# Variants of a minibinder against DNA phosphorothioation-associated protein 4

Our target is DNA phosphorothioation-associated protein 4, from Actinomycetes.

Target sequence: MAYTDRFRRPQEHEDLLGKLTDRKTGTFATMVEAMMFAALLGHRRGERKPFDQVDEPIRLALMESRDYGEVLLDMLGAVECPADPKILSADRQPERVLIFEEYANAGLSHLQTLINRQSDQDLDTIISNLVLEGLRTPPEEEKDDVGDILASADLDW

Starting binder: MKRLKFLKKEFKKFAKILKNPYWKKVLKKSIKLVEKVIERAENGDTGRSGFMAAELNVQLYETFKEMVKK

Here is the predicted structure of the unmutated complex.
Amino acid sequence: MAYTDRFRRPQEHEDLLGKLTDRKTGTFATMVEAMMFAALLGHRRGERKPFDQVDEPIRLALMESRDYGEVLLDMLGAVECPADPKILSADRQPERVLIFEEYANAGLSHLQTLINRQSDQDLDTIISNLVLEGLRTPPEEEKDDVGDILASADLDW
Amino acid sequence: MKRLKFLKKEFKKFAKILKNPYWKKVLKKSIKLVEKVIERAENGDTGRSGFMAAELNVQLYETFKEMVKK
């Protein structure tokens, strides 16, 4: 797999990505953030979705300059290849980027489905509900905290 | 808020257990990330990027939890 200094965006979801980053109604300020959230959603669902039709790629440095971006890529590599610590080495970076891209495509597909089903709700509500679901923990470990977290959670967190 | 402070405690505990030096380095970054999120939440300084950060921290916890079971 060739080295890359960019990550790809699926052309299939060009309209969705524009909607997610719209200045007035979008939930994310940048395409980078939208792609990162989509990748996290795909990972939560355990789904990767390859794609070969791409939109203009985004510089990977824009993601990696954030502590969130570097940590996200490392995490996705580790969960995909749990028995292979070399997945985190510098020469395996294109594999980590591919894993990210495919998780993001799957997450965008799921978001599109949710938006289609909830056409009366605004985007912030849909995304907020997904995050609140992710903040819930297994009941045996966090039973008392789940109620407190939801009650104290700021939707703009 | 209790959830984020719980994650911070667990990450520090995992840092003492994990053998892989690369993941210990990632875990140190994760601790700093959780601290920033807690600080923002305590100051009422929230934004849409907080949704991604919260989700990432939850998923990091699950990942590290599985790694220390080995």

The structures and binding effects here are all model predictions, so experiments might show something different.

1. We begin with V26F, in the binder's second helix. The starting design, our first reference, has no reliable placement on the target, so we cannot say what Val26 touches. The calculation strongly favors the mutant, which becomes the reference. Phe26 lies against target Asp74, Met75 and Leu88, where its broad ring probably anchors the helix on a surface that valine is too short to cover.

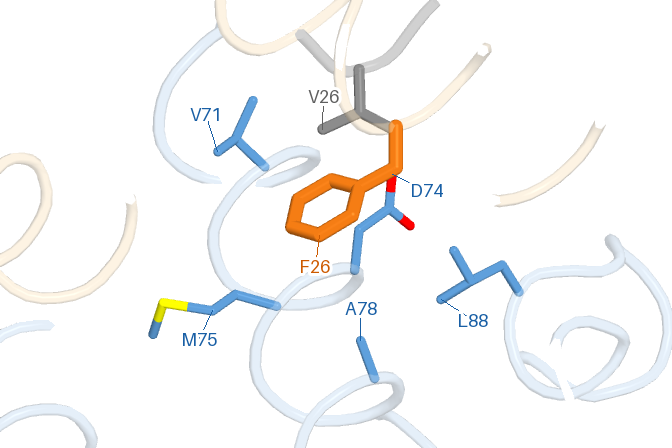
V26F near target Asp74, Met75 and Leu88, with the old side chain in gray, the new one in orange and target residues in blue. These views use one predicted model apiece and draw its polar contacts as dashes; a bond that most other predictions lack is treated as absent in the text.

2. Next comes G47W+L60V. Gly47, in a loop, only grazes target Asp154, while Leu60, in the third helix, rests on target Val71 and Met75. This pair is disfavored, so the reference stands. The binder shifts, Trp47 meets target Asp67 and Tyr68, and Val60 keeps only Met75. Shortening the leucine may loosen the packing, though tryptophan could also strain the loop.

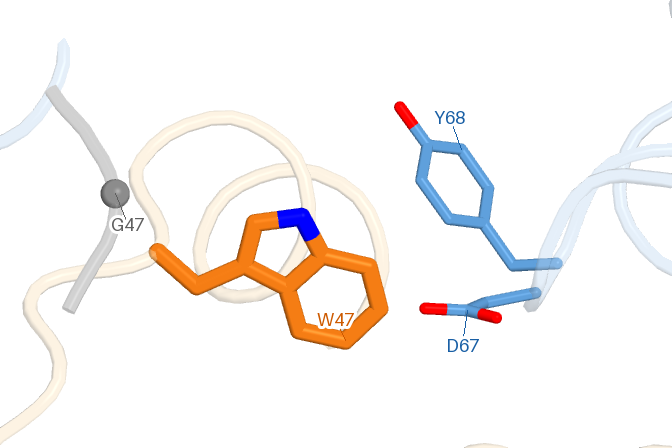
G47W beside target Asp67 and Tyr68, with the old binder overlaid on the new pose.

3. N57W+Q59M replaces two polar residues in the third helix. Asn57 hydrogen-bonds to the backbone of target Trp157. Gln59 hydrogen-bonds to target His43 and the Leu40 backbone, and touches Leu40 and Met75. The mutant is strongly disfavored. In a shifted pose, Trp57 finds target Leu150, and Met59 packs in the glutamine's site without its hydrogen bonds. Extra hydrophobic surface seems a poor exchange for those directional interactions.

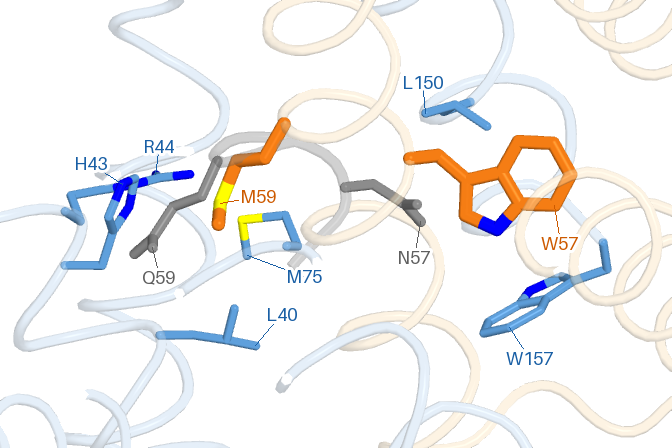
N57W+Q59M with target Leu40, His43, Met75, Leu150 and Trp157.

4. Now consider F26Q+E55R+E62R. Phe26 sits on target Asp74, Met75 and Leu88. Both glutamates form salt bridges with target Arg44, and Glu55 also touches target Phe37 and Leu40. The calculation strongly disfavors this combination and no longer places the binder with confidence. Losing the ring and facing Arg44 with positive charges are both plausible causes.

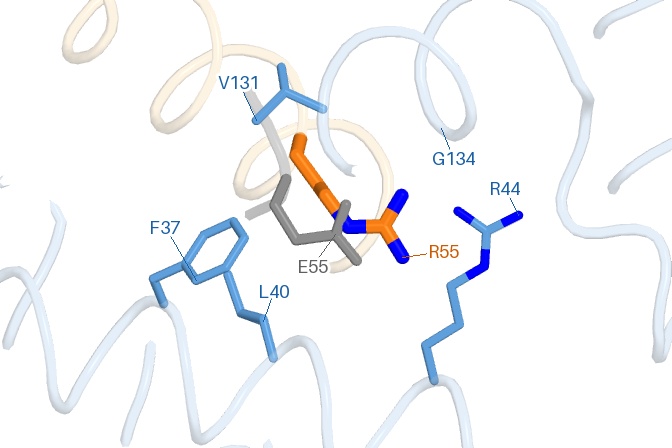
E55R near target Phe37, Leu40 and Arg44.

5. In N20H+E55Q+N57S, the loop residue Asn20 starts on target Pro85, Glu55 pairs with target Arg44, and Asn57 bonds to the backbone of target Trp157. This mutant is favored, and all three mutations enter the reference. His20 stays on Pro85, Gln55 only brushes the target, and Ser57 has no lasting partner. Elsewhere, binder Arg3 gains a hydrogen bond to the backbone of target Leu135, and binder Trp23 and Arg48 reach target Ile87 and Phe28, respectively. Other contacts disappear, however, so the improvement has no clear explanation.

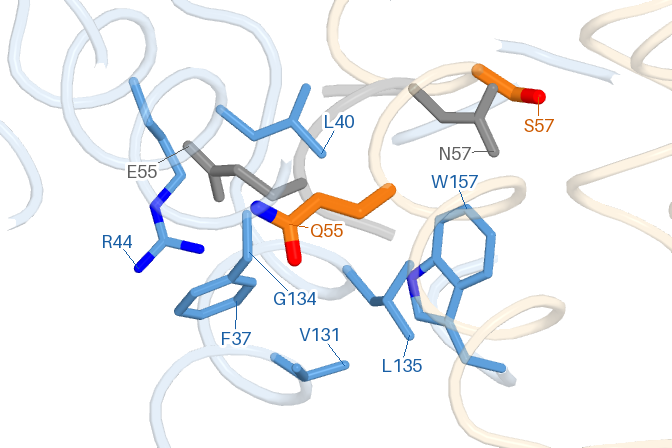
E55Q+N57S with target Leu40, Arg44, Leu135 and Trp157.

6. Q55E+K70Q alters Gln55, loosely placed near target Arg44, and the terminal Lys70, which touches target Pro82. The calculation favors the pair, and we carry it forward. Glu55 restores the Arg44 salt bridge and meets target Gly134, while Gln70 covers target Pro82 and Ala83. The charge pair probably helps, suggesting that the previous mutant advanced despite E55Q, although neither step isolates that position.

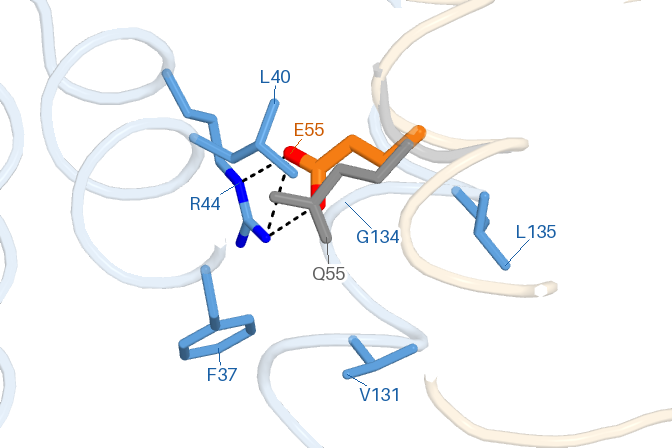
Q55E near target Leu40, Arg44 and Gly134.

7. With K12R+E55H, we change Lys12, which has no steady target contact, and Glu55, the partner of target Arg44. The result is disfavored. Arg12 also stays unengaged, and His55 keeps target Gly134 but forms no salt bridge. Binder Met52 loses target Met36 and Leu40 as well. The missing negative charge is the likelier cause.

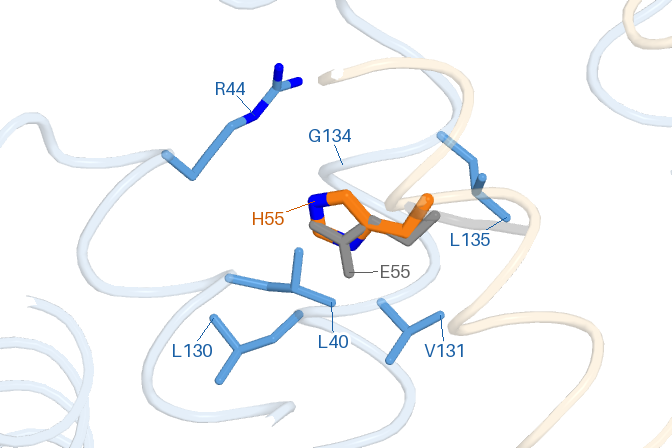
E55H near target Arg44, Val131 and Gly134.

8. Take F26K+S49M+E62F. Phe26 now contacts target Asp74, Met75, Ala78 and Leu88, whereas Ser49 only skims target Tyr68, and Glu62 skims target Pro139 and Glu140. This mutant is strongly disfavored by the calculation, and no dependable pose remains. Suspicion falls mainly on Lys26, since a flexible, charged chain is a poor substitute for a ring against methionine and leucine.

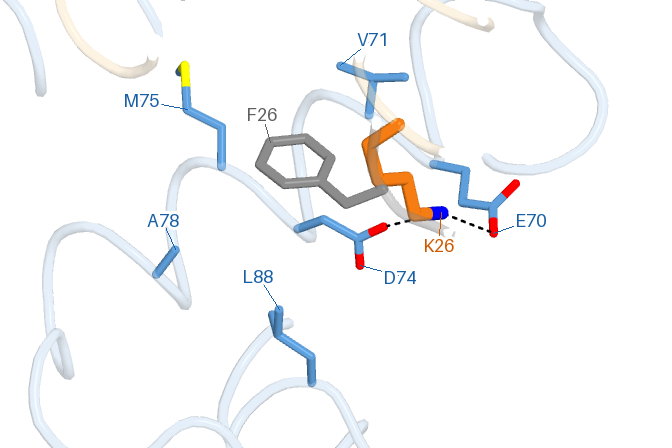
F26K among target Asp74, Met75, Ala78 and Leu88.

9. In H20V+K29L+Q70M, His20 starts against target Pro85, and Gln70 against target Pro82 and Ala83. Lys29, in the second helix, forms salt bridges with target Glu70 and Asp74. The calculation strongly disfavors the trio, leaving the binder's position uncertain. Leucine cannot pair with that acidic patch, which may account for much of the loss.

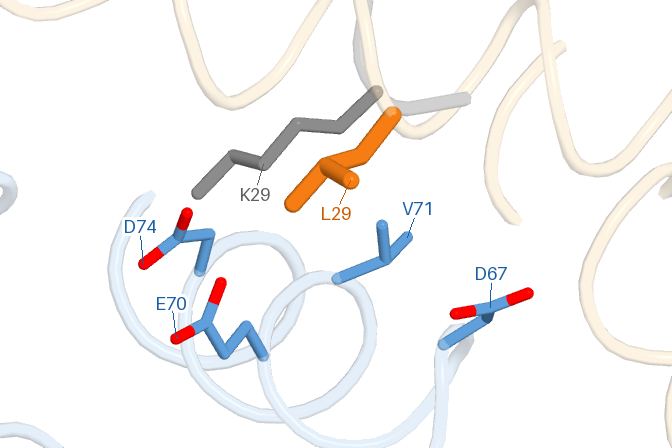
K29L near target Asp67, Glu70, Val71 and Asp74.

10. L56H is a single mutation in the third helix, where Leu56 nestles among target Leu40, Tyr68, Val71, Leu72 and Met75. It is disfavored. Histidine keeps the same neighbors, but the binder shifts and its Arg48 loses a hydrogen bond to target Ser128. Burying a polar ring in this largely hydrophobic pocket probably carries a cost.

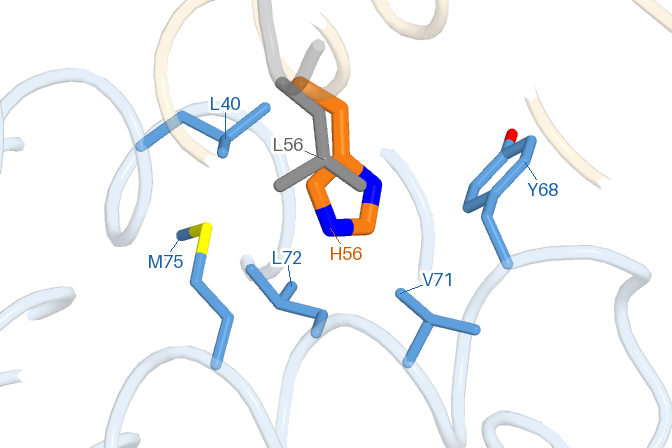
L56H among target Leu40, Tyr68, Val71, Leu72 and Met75.

11. H20F+Q59W puts large aromatics in place of His20, on target Pro85, and Gln59, which hydrogen-bonds to target His43 and the Leu40 backbone. The pair is strongly disfavored, with no trustworthy pose to inspect. Tryptophan may be too bulky to reproduce the glutamine's bonding geometry, though Phe20 could share the blame.

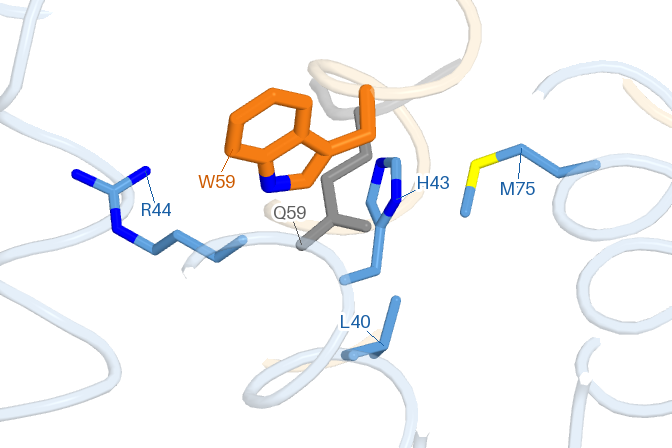
Q59W near target Leu40, His43, Arg44 and Met75.

12. Q59M+T63F changes that same glutamine along with Thr63, one helical turn away on target Met75, Ala78 and Val79. The calculation strongly disfavors this mutant. Met59 touches target Leu40, His43 and Met75 without hydrogen bonding, and Phe63 trades Val79 for target Pro82. Lost polar bonds and crowding by the ring could both contribute.

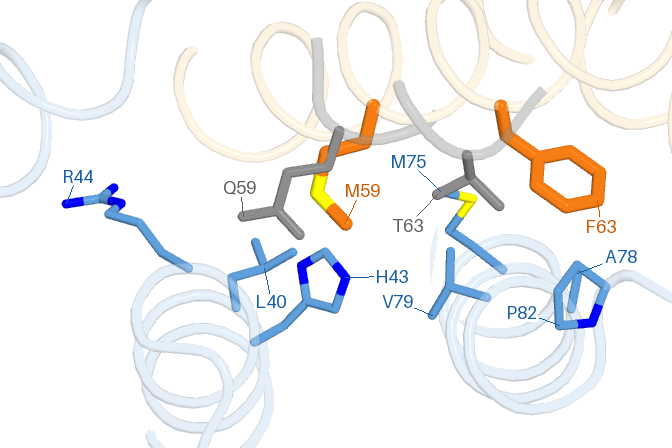
Q59M+T63F with target Leu40, His43, Met75, Ala78, Val79 and Pro82.

13. L56G removes the side chain that sits among target Leu40, Tyr68, Val71, Leu72 and Met75. This mutation is strongly disfavored. The binder moves, and Gly56 offers only a backbone hydrogen bond to Tyr68. Vacating the pocket appears costlier than filling it with histidine, and glycine may also weaken the helix.

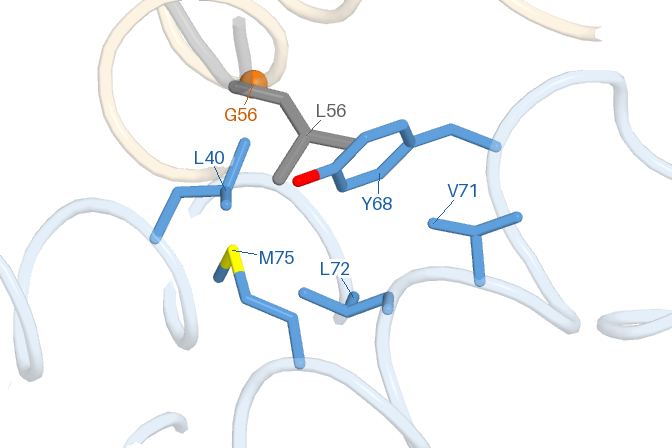
L56G with target Leu40, Tyr68, Val71, Leu72 and Met75.

14. At the binder's C-terminal end we have E66L+Q70Y. Both original residues lean on target Pro82, and Gln70 also reaches target Ala83. The calculation disfavors the change. Leu66 and Tyr70 keep those partners, so the added hydrophobic surface finds no new ones. Binder Phe26 loses target Ala78, but the contacts offer no firm explanation.

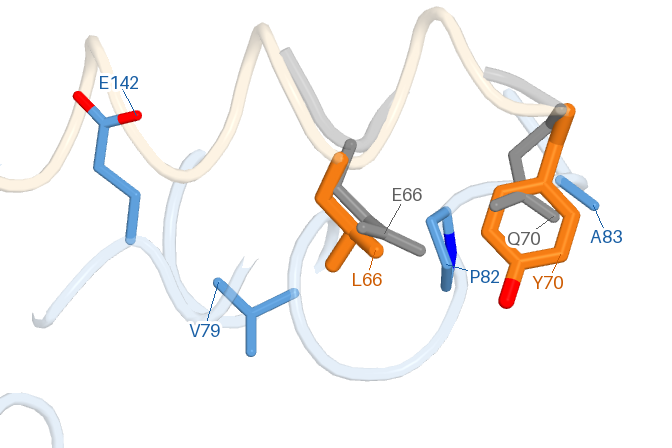
E66L+Q70Y near target Val79, Pro82 and Ala83.

15. H20D+L60A+M67L involves His20 on target Pro85, Leu60 on target Val71 and Met75, and Met67 on target Pro82. This combination is strongly disfavored. Asp20 and Leu67 retain their prolines, but Ala60 hardly reaches Met75. Together with the mutant containing L60V, this suggests that position 60 needs leucine's reach, though neither tests it alone.

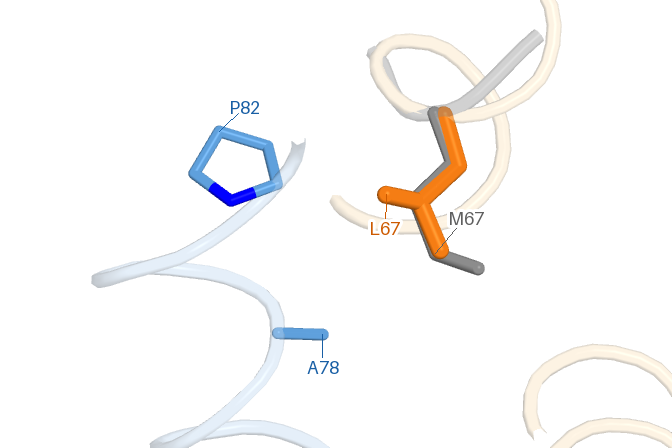
M67L beside target Ala78 and Pro82.

16. Now for K16L+Y22L+L56F. Lys16 has no regular partner, Tyr22 lies on target Pro85, Lys86 and Ser89, and Leu56 occupies the pocket around target Leu72. The mutant is disfavored by the calculation. Leu16 remains unengaged, Leu22 exchanges Lys86 for target Leu88, and Phe56 keeps all the pocket contacts. The ring may fit less comfortably than leucine, but we cannot separate the three effects.

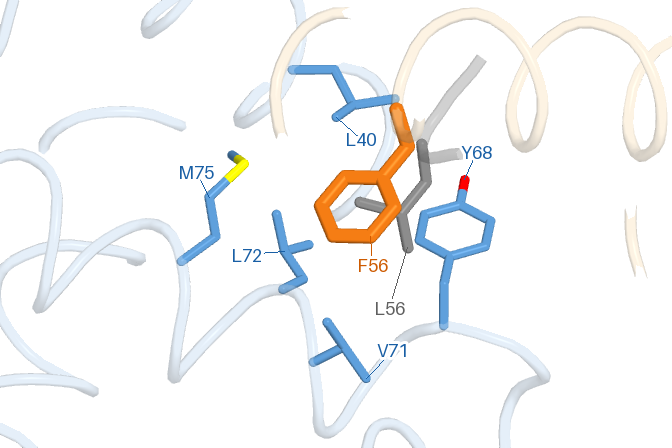
L56F among target Leu40, Tyr68, Val71, Leu72 and Met75.

17. In E10F+E62L+M67F, Glu10 starts without a stable contact, Glu62 grazes target Pro139 and Glu140, and Met67 touches target Pro82. The calculation strongly disfavors this set. Phe10 picks up target Val146 and Phe67 adds target Ala78, while Leu62 holds nothing steadily. The pose shifts, and binder Arg48 loses its salt bridge to target Asp124 and its hydrogen bond to the Thr27 backbone. Those losses may outweigh the new packing.

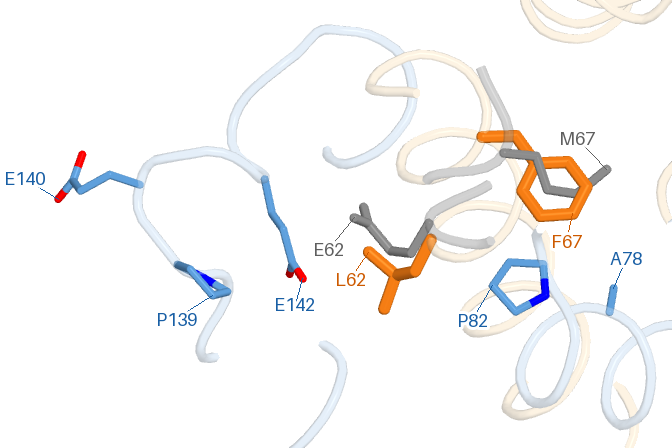
E62L+M67F with target Ala78, Pro82, Pro139 and Glu140.

18. A54F+L56W+M67E changes Ala54, just within reach of target Leu135, along with Leu56 in its pocket and Met67 on target Pro82. It is strongly disfavored. Phe54 settles against Leu135 and Glu67 keeps Pro82, but Trp56 gives up target Tyr68, Val71 and Met75 for His43 and Leu76 as the binder moves. Tryptophan is probably too large to sit where leucine does.

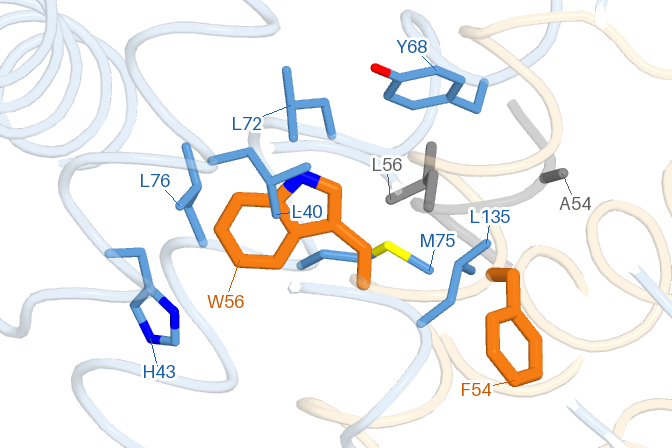
A54F+L56W with target Leu40, His43, Tyr68, Leu72, Leu76 and Leu135.

19. H20M+W23M replaces His20, on target Pro85, and Trp23, which spreads from the second helix across target Ala78, Asp84, Pro85, Ile87 and Leu88. The calculation strongly disfavors the pair. Each methionine touches only Pro85, suggesting that a narrow chain cannot stand in for tryptophan's broad face.

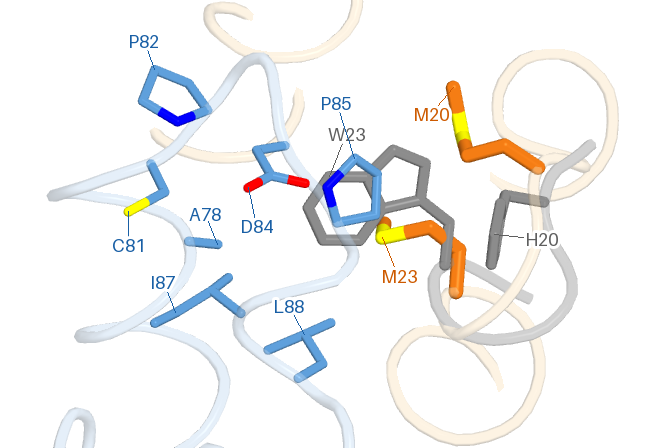
H20M+W23M near target Ala78, Asp84, Pro85, Ile87 and Leu88.

The best design overall is mutant 6, which carries N20H+V26F+N57S+K70Q relative to the start. It is strongly favored over that starting design, and its interface is predicted with confidence.

Final binder: MKRLKFLKKEFKKFAKILKHPYWKKFLKKSIKLVEKVIERAENGDTGRSGFMAAELSVQLYETFKEMVKQ

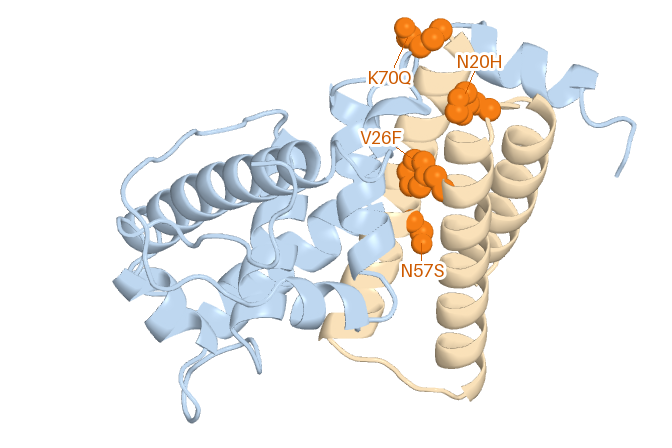
The final complex, with the target in pale blue, the binder in pale orange and side chains that differ from the start as orange spheres.

So what does this target want? On the binder's second helix, the predictions favor an aromatic ring at position 26, against target Met75 and Leu88. On the third, they favor leucine at 56, in the pocket lined by target Leu40, Tyr68, Val71, Leu72 and Met75. Single mutations support both choices. Combined mutations also point to a broad ring at binder position 23 and a full-length leucine at 60.

Around that core, again judging from combined mutations, the predictions favor matched polar partners: binder Lys29 with target Glu70 and Asp74, binder Glu55 with target Arg44, and binder Gln59 with target His43 and the Leu40 backbone. Binder Arg48 and Met52 also make extensive modelled contacts, though neither is varied.

For better predicted binding, avoid shrinking the core side chains or making them polar, overfilling the pocket at position 56, and trading salt bridges or the Gln59 hydrogen bonds for hydrophobic bulk.